Interviewer: How does a small protein grip a surface where tyrosines lie among charged side chains and exposed backbone?

Designer: That is the problem at this site on indole-3-glycerol phosphate synthase from Metallosphaera sedula. Water already satisfies the polar groups of its helices and loops, so a binder must compensate for the water it displaces. Our candidate is a 64-residue minibinder. Every structure and outcome we discuss is computed, not measured.

Interviewer: The target sequence is: MPRYLEGWIKDVVENAKRRPYVSRSREKPVLQIIPRIRAVKGAGLNPVIAEYKRKSPSGFSEDRDPISYAKSMEQGGAVAISVITENTVFGGSYEYLERIARNVKIPLLMKDFVVSENQVDTAYDLGADFVLLIVRILTERELSGLLEYVRSYGMEALVEVHDREDLDIALRSGASLIGVNSRDLFSLTIQKEMAMKLLEQIPSTVTKVAESGIESAEEIRLLREKGADAFLIGSSLMRNPDKIKEFVQG

The starting binder is: SEDEAEIADLMRKERKHYKAFGINLSAAMDANDGDFDRPEELTDNFLKFLIVFLEKLRAVLRRQ

The predicted pose of the binder on its target:
Amino acid sequence: MPRYLEGWIKDVVENAKRRPYVSRSREKPVLQIIPRIRAVKGAGLNPVIAEYKRKSPSGFSEDRDPISYAKSMEQGGAVAISVITENTVFGGSYEYLERIARNVKIPLLMKDFVVSENQVDTAYDLGADFVLLIVRILTERELSGLLEYVRSYGMEALVEVHDREDLDIALRSGASLIGVNSRDLFSLTIQKEMAMKLLEQIPSTVTKVAESGIESAEEIRLLREKGADAFLIGSSLMRNPDKIKEFVQG
Amino acid sequence: SEDEAEIADLMRKERKHYKAFGINLSAAMDANDGDFDRPEELTDNFLKFLIVFLEKLRAVLRRQ
Repeated sequence: MPRYLEGWIKDVVENAKRRPYVSRSREKPVLQIIPRIRAVKGAGLNPVIAEYKRKSPSGFSEDRDPISYAKSMEQGGAVAISVITENTVFGGSYEYLERIARNVKIPLLMKDFVVSENQVDTAYDLGADFVLLIVRILTERELSGLLEYVRSYGMEALVEVHDREDLDIALRSGASLIGVNSRDLFSLTIQKEMAMKLLEQIPSTVTKVAESGIESAEEIRLLREKGADAFLIGSSLMRNPDKIKEFVQG
Repeated sequence: SEDEAEIADLMRKERKHYKAFGINLSAAMDANDGDFDRPEELTDNFLKFLIVFLEKLRAVLRRQ
């Protein structure tokens, strides 16, 4: 039994278990996200994971062509594109992932509520290079199993944590790429101070991604000082894609 | 039979992973880019997964 299932998250997870496997023939190799983050940092730039997100339960809503957005983020220097594929609450789609994969050459994250091997198979087939795993909706055994399964394709997992308990589980499970989400999954509130404290607690051997609530280059600079290696940015870039160069160069 | 269907499904999944490993390894070798590729880690994970798969397959076949 997953640890923290209630309300809309329970419904989304139940929907995720019912989604059919989407089979495609994949001929392109998996792009390696961690070395690319290191390369961007080594060049003195901020590794930005630019998210295509049409809406969220927090009330965010923005409608943009997925291919045009992804291309502009790539041209602006994003290290990767995060593609929301959850279809009941976030307005995402497997189609967006597949179309973006055909049109950009940087790594792609399938950003969804992954609870089954079927979803990992679909992510690989549609052209993802890494996959979101949310500690809070999985048991420790499920997390470890899915992480191994993701890696069997040569993909990586972005392992998302919200508090110290999640972090301890992620570390025990052998996560190499950990995302600290400042938005509480159940209350939807942003807890920036808690997230920064949590970032400081992650070992230097782990690549760290700061998620949610990033609106300015100044916030990126602060998060970098707290140990973040990369920055997942959705709403701000969806509202104003032109900010991508400012964020990357900041 | 159910055993035959289970073996076929397992083999189909493992064939996909083996193909993925081959594509990824070939690209890593072609790129010759020592710093951003981790073929050693990918190879280790692939071999561990393959060993587990072969043990599962052997167990299923021994039941027949």

Each trial is compared with the baseline, the best design so far. What does I23F/F36M do to the starting binder?

Designer: I23 is in helix 1 and F36 in the loop, but the start has no reliable placement on the target, so their partners are unknown. The pair ranks about the same. The placement stays uncertain after these hydrophobic swaps.

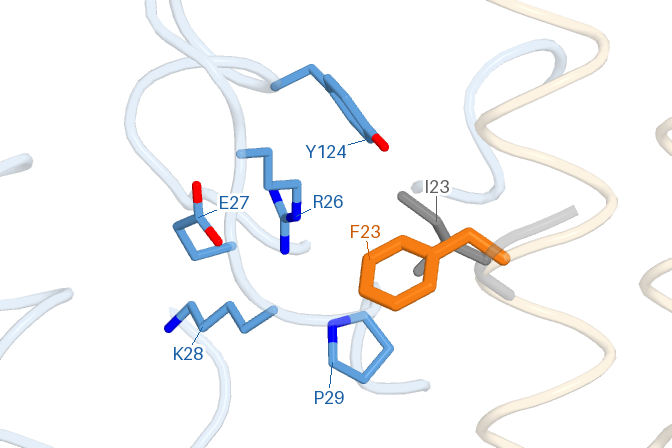
I23F near target E27, P29 and Y124, with the old side chain gray, the new one orange and target residues blue. Only one of the repeated predictions is pictured each time, with dashes for its possible hydrogen bonds; the text counts only contacts that most of the models share.

Interviewer: What about R12L/N24L?

Designer: Two polar residues of helix 1, with no assignable contacts, become leucines. This is expected to hurt. The binder still has no settled position, so contacts cannot explain why.

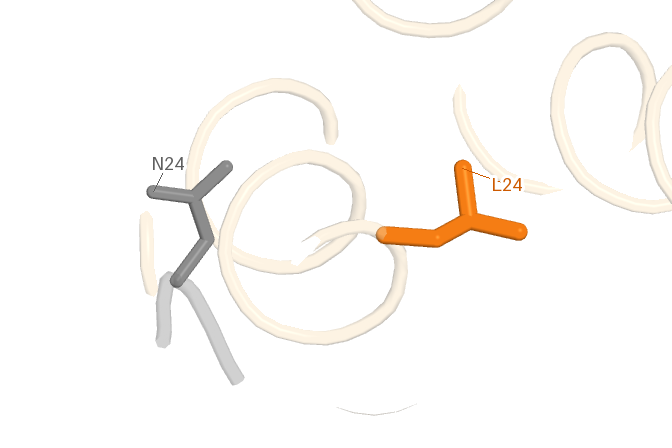
N24L, with the old binder laid onto the new pose and no target residue close enough to draw.

Interviewer: And H17V/A20F, on the same helix?

Designer: One side chain shrinks and the other grows, again without known partners. The calculation disfavors the pair, and offers no dependable geometry to interpret.

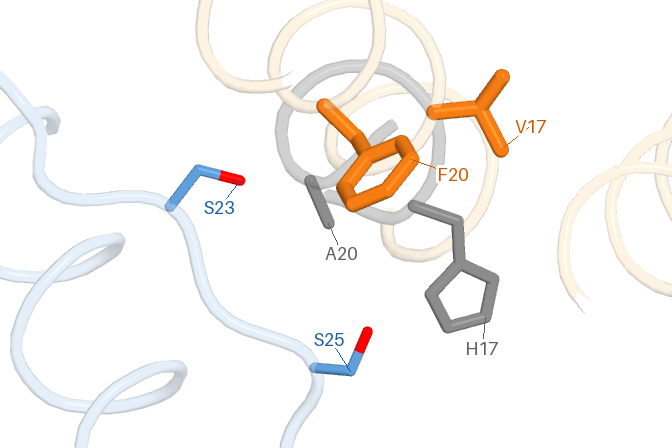
H17V/A20F near target S23 and S25, with the old binder laid onto the new pose.

Interviewer: How does N24A/F36L fare?

Designer: It removes an amide from helix 1 and a ring from the loop, neither with established contacts. The ranking is essentially unchanged. The docking remains unresolved, and the start is still the baseline.

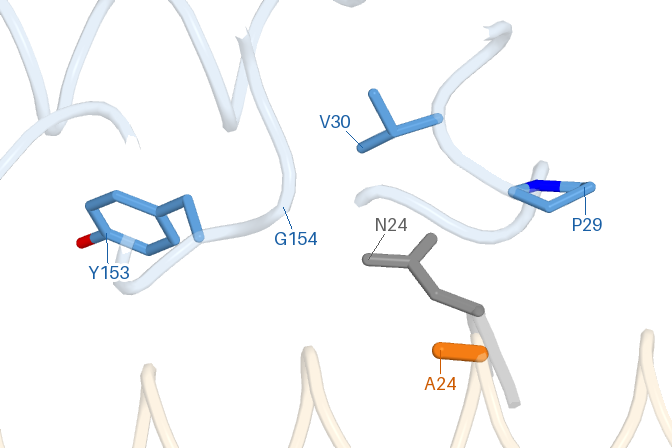
N24A near target P29, V30, Y153 and G154.

Interviewer: What happens with N45Y/F49L?

Designer: Both sit in helix 2, their partners so far undefined. This variant is predicted to bind far more tightly and becomes the baseline. The binder now has a clear placement: Y45 lies against target Y153 and G154 and hydrogen-bonds to their backbone, while L49 rests on target S152. The pair probably fits this helix end better, though neither mutation can take the credit alone.

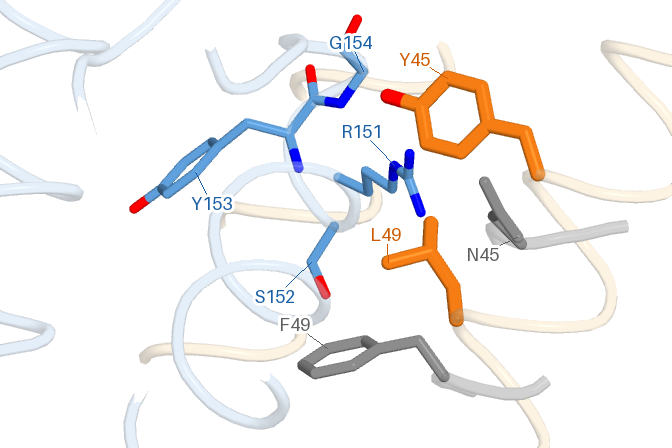
N45Y/F49L near target R151, S152, Y153 and G154.

Interviewer: From there, what does K16M/K56R do?

Designer: K16, in helix 1, forms a salt bridge with target D125 and leans on target Y153. K56, in helix 2, only grazes target E117 and Y149. The variant ranks worse. M16 meets target Y21, D121 and Y153, and R56 remains marginal. Losing the salt bridge may contribute, as may the packing lost at binder A20 and L49.

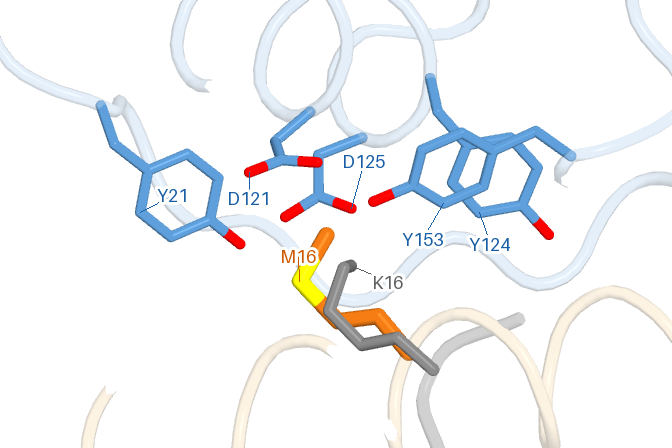
K16M near target Y21, D121, D125 and Y153.

Interviewer: What about F36Y/L49F?

Designer: F36 touches target Q32, and L49 touches target S152. The pair is predicted to destabilize the complex greatly. Yet Y36 adds a hydrogen bond to Q32, and F49 spreads across target S152, Y153 and G154, so the contacts give no obvious explanation. Possibly F49 competes for space with the binder's Y45.

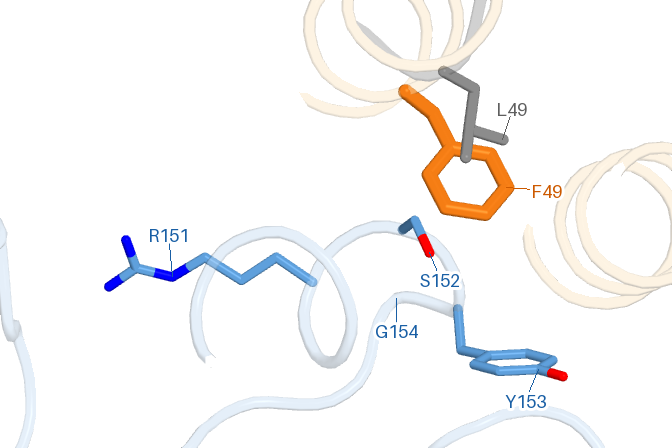
L49F near target R151 through G154, with the old binder laid onto the new pose.

Interviewer: And D35N/F36Y, both in the loop?

Designer: D35 contacts target L31 and Q32, bonds to the latter's backbone and pairs with target R36. F36 also touches Q32. The calculation has no real preference. N35 keeps only the packing against Q32, while Y36 hydrogen-bonds to Q32 and the backbone of target G154, perhaps compensating. That casts suspicion on L49F in the previous trial.

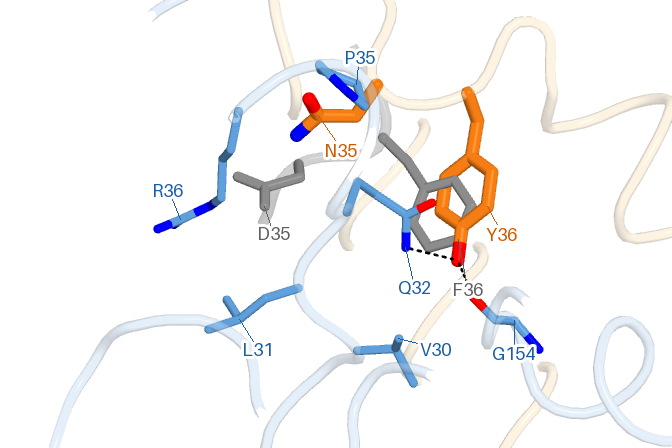
D35N/F36Y near target L31, Q32, R36 and G154.

Interviewer: How about D35N/Y45N?

Designer: D35 has those same loop contacts, and Y45 holds target Y153 and G154. This ranks far worse, and the binder no longer docks reliably. Since D35N is tolerated alongside F36Y, Y45N is the likelier cause. A small polar amide may be costly to bury there.

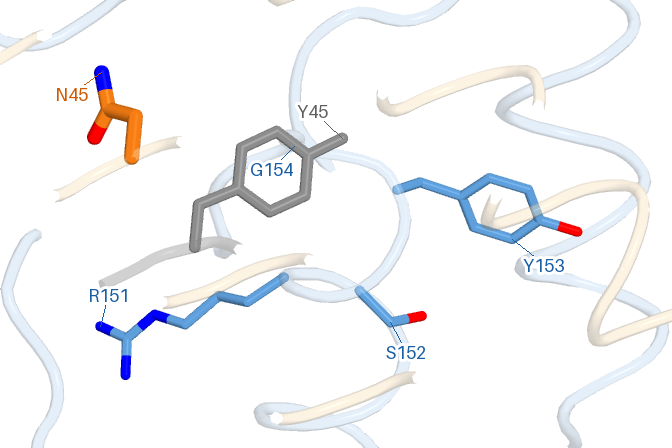
Y45N near target R151, S152, Y153 and G154.

Interviewer: What does H17W/K48N do?

Designer: H17 nestles among target Y149, S152 and Y153, while K48, in helix 2, forms a salt bridge with target E148. The variant is predicted to bind more weakly. W17 touches S152 and bonds to its backbone but leaves both tyrosines, and N48 has no lasting contact. Either loss could be responsible.

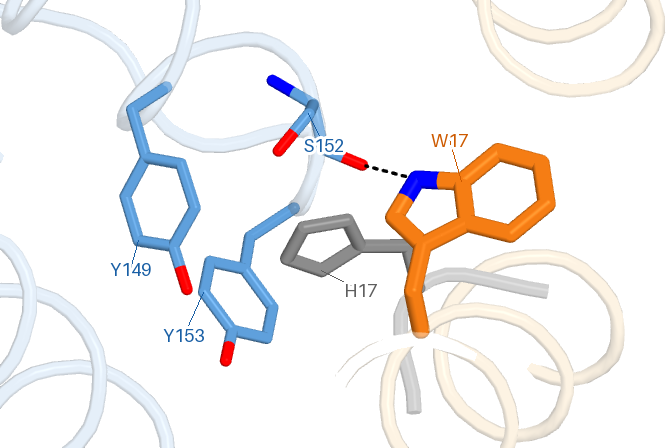
H17W near target Y149, S152 and Y153.

Interviewer: And the neighboring mutations K16Q/H17Y?

Designer: K16 pairs with target D125 and shares target Y153 with H17, which also meets target Y149 and S152. The calculation strongly disfavors this. Q16 hydrogen-bonds to target Y21 and D125 but carries no charge, and Y17 retains only S152. Giving up the salt bridge and the packing on Y149 and Y153 together is a plausible cause.

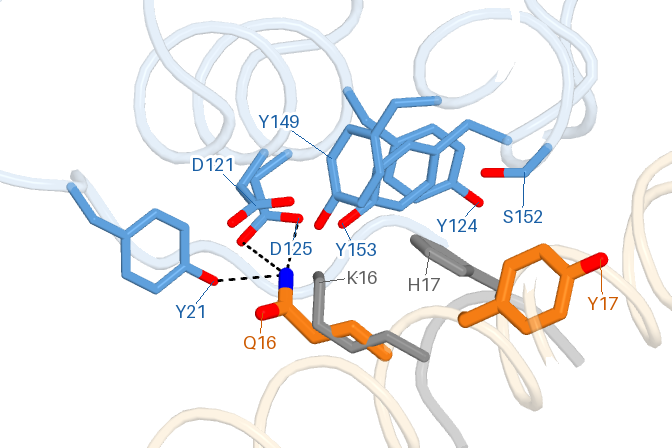
K16Q/H17Y near target Y21, D125, Y149, S152 and Y153.

Interviewer: What comes of D35S/V52K?

Designer: D35 engages target L31, Q32 and R36, and V52, in helix 2, rests against target E148. The ranking hardly moves, so the baseline stays. S35 merely brushes Q32, while K52 forms a salt bridge with E148. One charge pair may be replacing another.

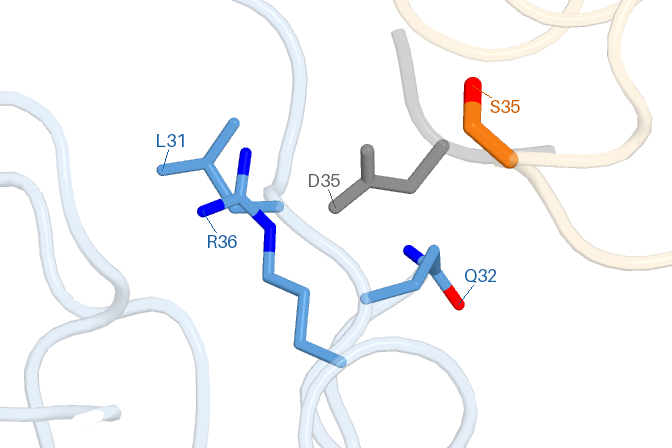
D35S near target L31, Q32 and R36.

Interviewer: What about H17Y/D35W?

Designer: H17 sits by target Y149, S152 and Y153, and D35 by target L31, Q32 and R36. These mutations are expected to hurt. Y17 touches both tyrosines and hydrogen-bonds to Y149, but binder A20 loses Y153, and W35 keeps only packing against Q32. A larger ring at 17 may shift the helix, although the missing salt bridge could also matter.

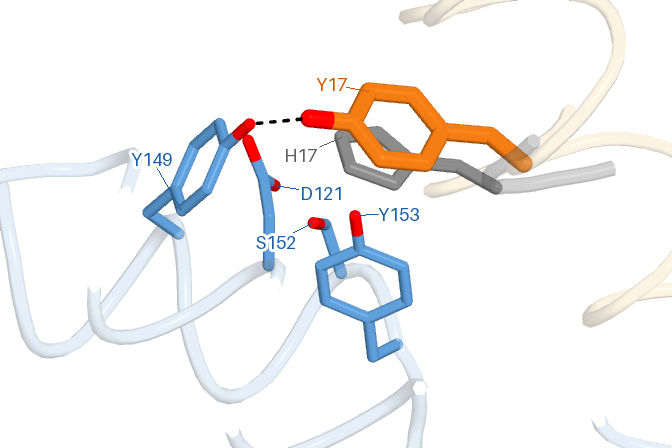
H17Y near target D121, Y149, S152 and Y153.

Interviewer: How does E40R/Y45A fare?

Designer: E40, in helix 2, has no persistent partner, whereas Y45 packs and hydrogen-bonds at target Y153 and G154. The pair is predicted to stabilize the complex and is carried forward. A45 rests on target R151, and R40 stays free. Binder K16 gains a hydrogen bond to target Y21, and binder R38 reaches target Q32. A methyl group may let the helix settle without burying a polar group, though the charge reversal could act at a distance.

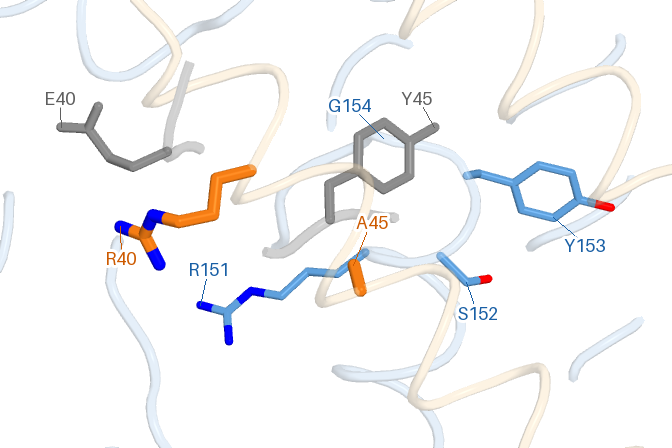
E40R/Y45A, with target R151, S152, Y153 and G154.

Interviewer: On that baseline, what does K16V/H17M do?

Designer: K16 engages target Y21 and D125. H17 contacts target Y149, S152 and Y153, with a hydrogen bond to the serine. Predicted binding is about the same. V16 touches Y153, M17 keeps all of histidine's packing partners, and binder F53 reaches Y149. Nonpolar packing may offset the lost polar bonds, so the salt bridge at 16 is not indispensable.

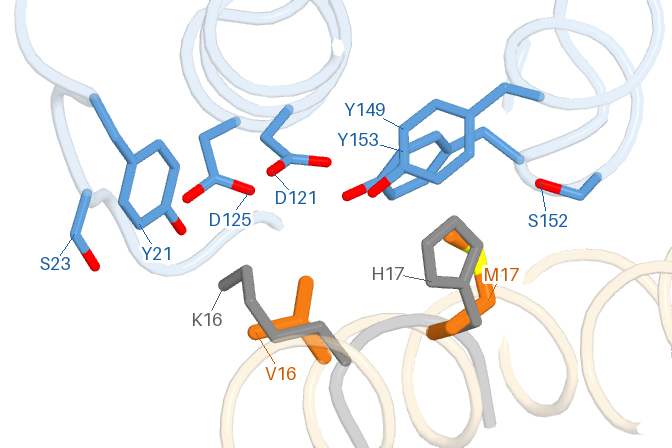
K16V/H17M near target Y21, D125, Y149, S152 and Y153.

Interviewer: And K13R/I23Q, in helix 1?

Designer: K13 pairs with target E117, and I23 lies on target E27 and P29. This is expected neither to help nor to hurt. R13 keeps E117 and adds bonds to target D121, N118 and Y149, while Q23 bonds to the backbone of target R26 and E27. However, binder K19 loses target S25 and E27, and binder E41 approaches the like-charged target E156. The changes may cancel.

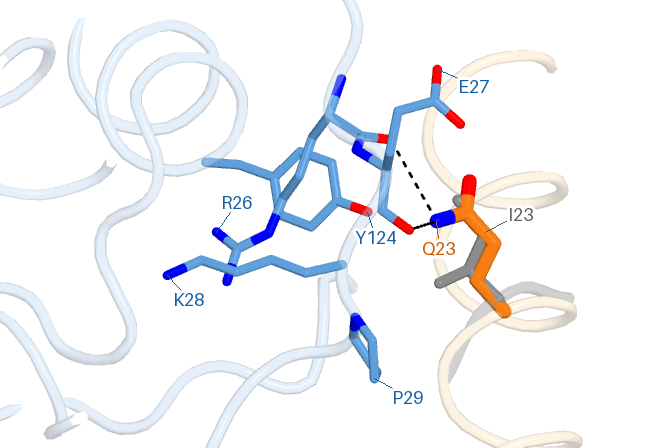
I23Q near target R26, E27, P29 and Y124.

Interviewer: What happens with K16N/R38V?

Designer: K16 bonds to target Y21 and D125, and R38, in helix 2, to target Q32 and the backbone of target G154. The variant ranks worse. N16 keeps just the hydrogen bond to Y21, and V38 simply touches Q32. Both shorter side chains seem to surrender polar contacts with little packing in return.

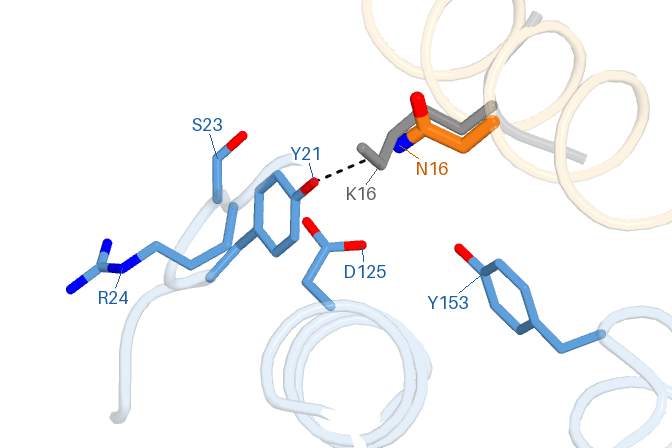
K16N near target Y21, R24, D125 and Y153.

Interviewer: What about E14Y/L49F?

Designer: E14, in helix 1, makes no regular contact, and L49 lies against target Y149 and S152. The calculation strongly favors the pair, which becomes the baseline. Y14 stays off the target, and F49 keeps leucine's partners. Binder R12 gains a salt bridge with target D121, and binder K16 reaches target Y153 and the backbone of target R24. Phenylalanine may fit better beside A45 than it does beside Y45, but its effect cannot be separated from that of E14Y.

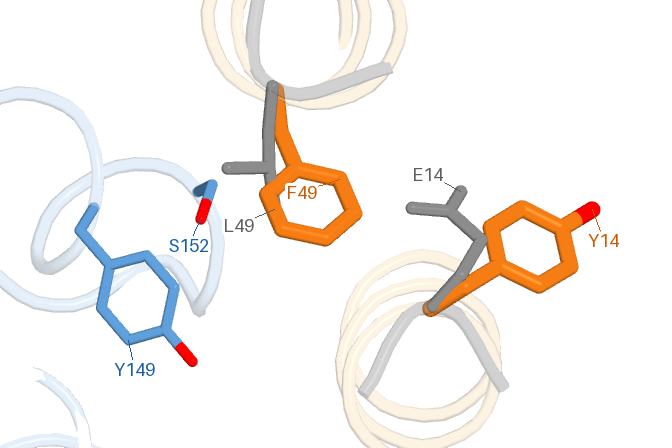
E14Y/L49F, with target Y149 and S152.

Interviewer: And P39I/T43I?

Designer: Both are in helix 2, and neither consistently touches the target. The variant ranks level with the baseline and is not kept. The isoleucines find no partner either, which probably explains the indifference.

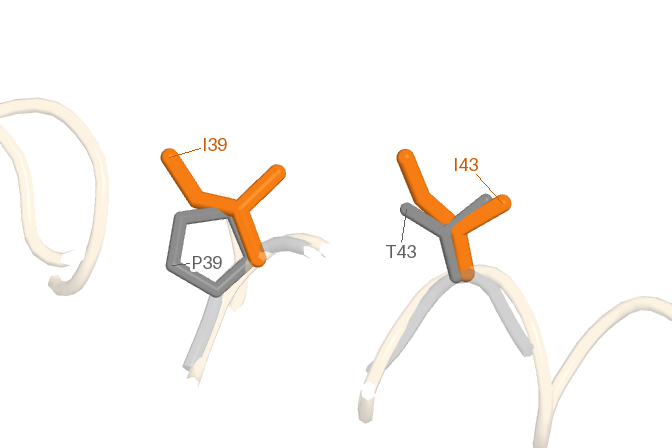
P39I/T43I, with no target residue close enough to draw.

Interviewer: Which design ranks best overall?

Designer: The one that emerges from E14Y/L49F: SEDEAEIADLMRKYRKHYKAFGINLSAAMDANDGDFDRPRELTDAFLKFLIVFLEKLRAVLRRQ

It is predicted to bind far more tightly than the start, with a confidently modelled interface. Its net mutations are E14Y/E40R/N45A, since position 49 has returned to phenylalanine. Of those three residues, only A45 steadily touches the target.

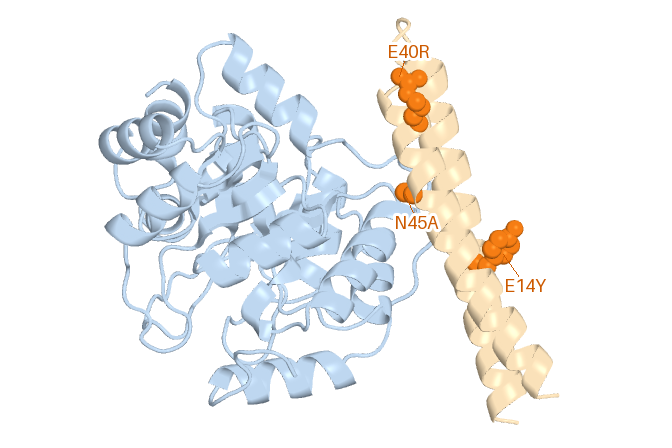
The final complex, with the target pale blue, the binder pale orange and side chains that differ from the start as orange spheres.

Interviewer: So what does this target want from a binder?

Designer: The predictions favor positive side chains along helix 1 facing the target's acids. Binder R12, K13, K16 and K19 pair with target D121, E117, D125 and E27 respectively, and K56 joins in at E117 from helix 2. Against the target's tyrosines, the binder places a small A20 and a medium-sized H17, with methionine tolerated at 17 alongside valine at 16. Binder I23 and A27 cover target P29, while binder N24 and R38 supply hydrogen bonds to exposed target backbone.

On helix 2, the favored arrangement is alanine at 45 against target R151 and phenylalanine at 49 against target Y149 and S152, with K48 beside target E148. The predictions argue against asparagine at 45, large rings at both 45 and 49, tyrosine or tryptophan at 17, and removing polar contacts at 16, 38 or 48 without compensation. Because the mutations all come in pairs, these preferences are inferences, and each side chain is best judged together with its neighbors.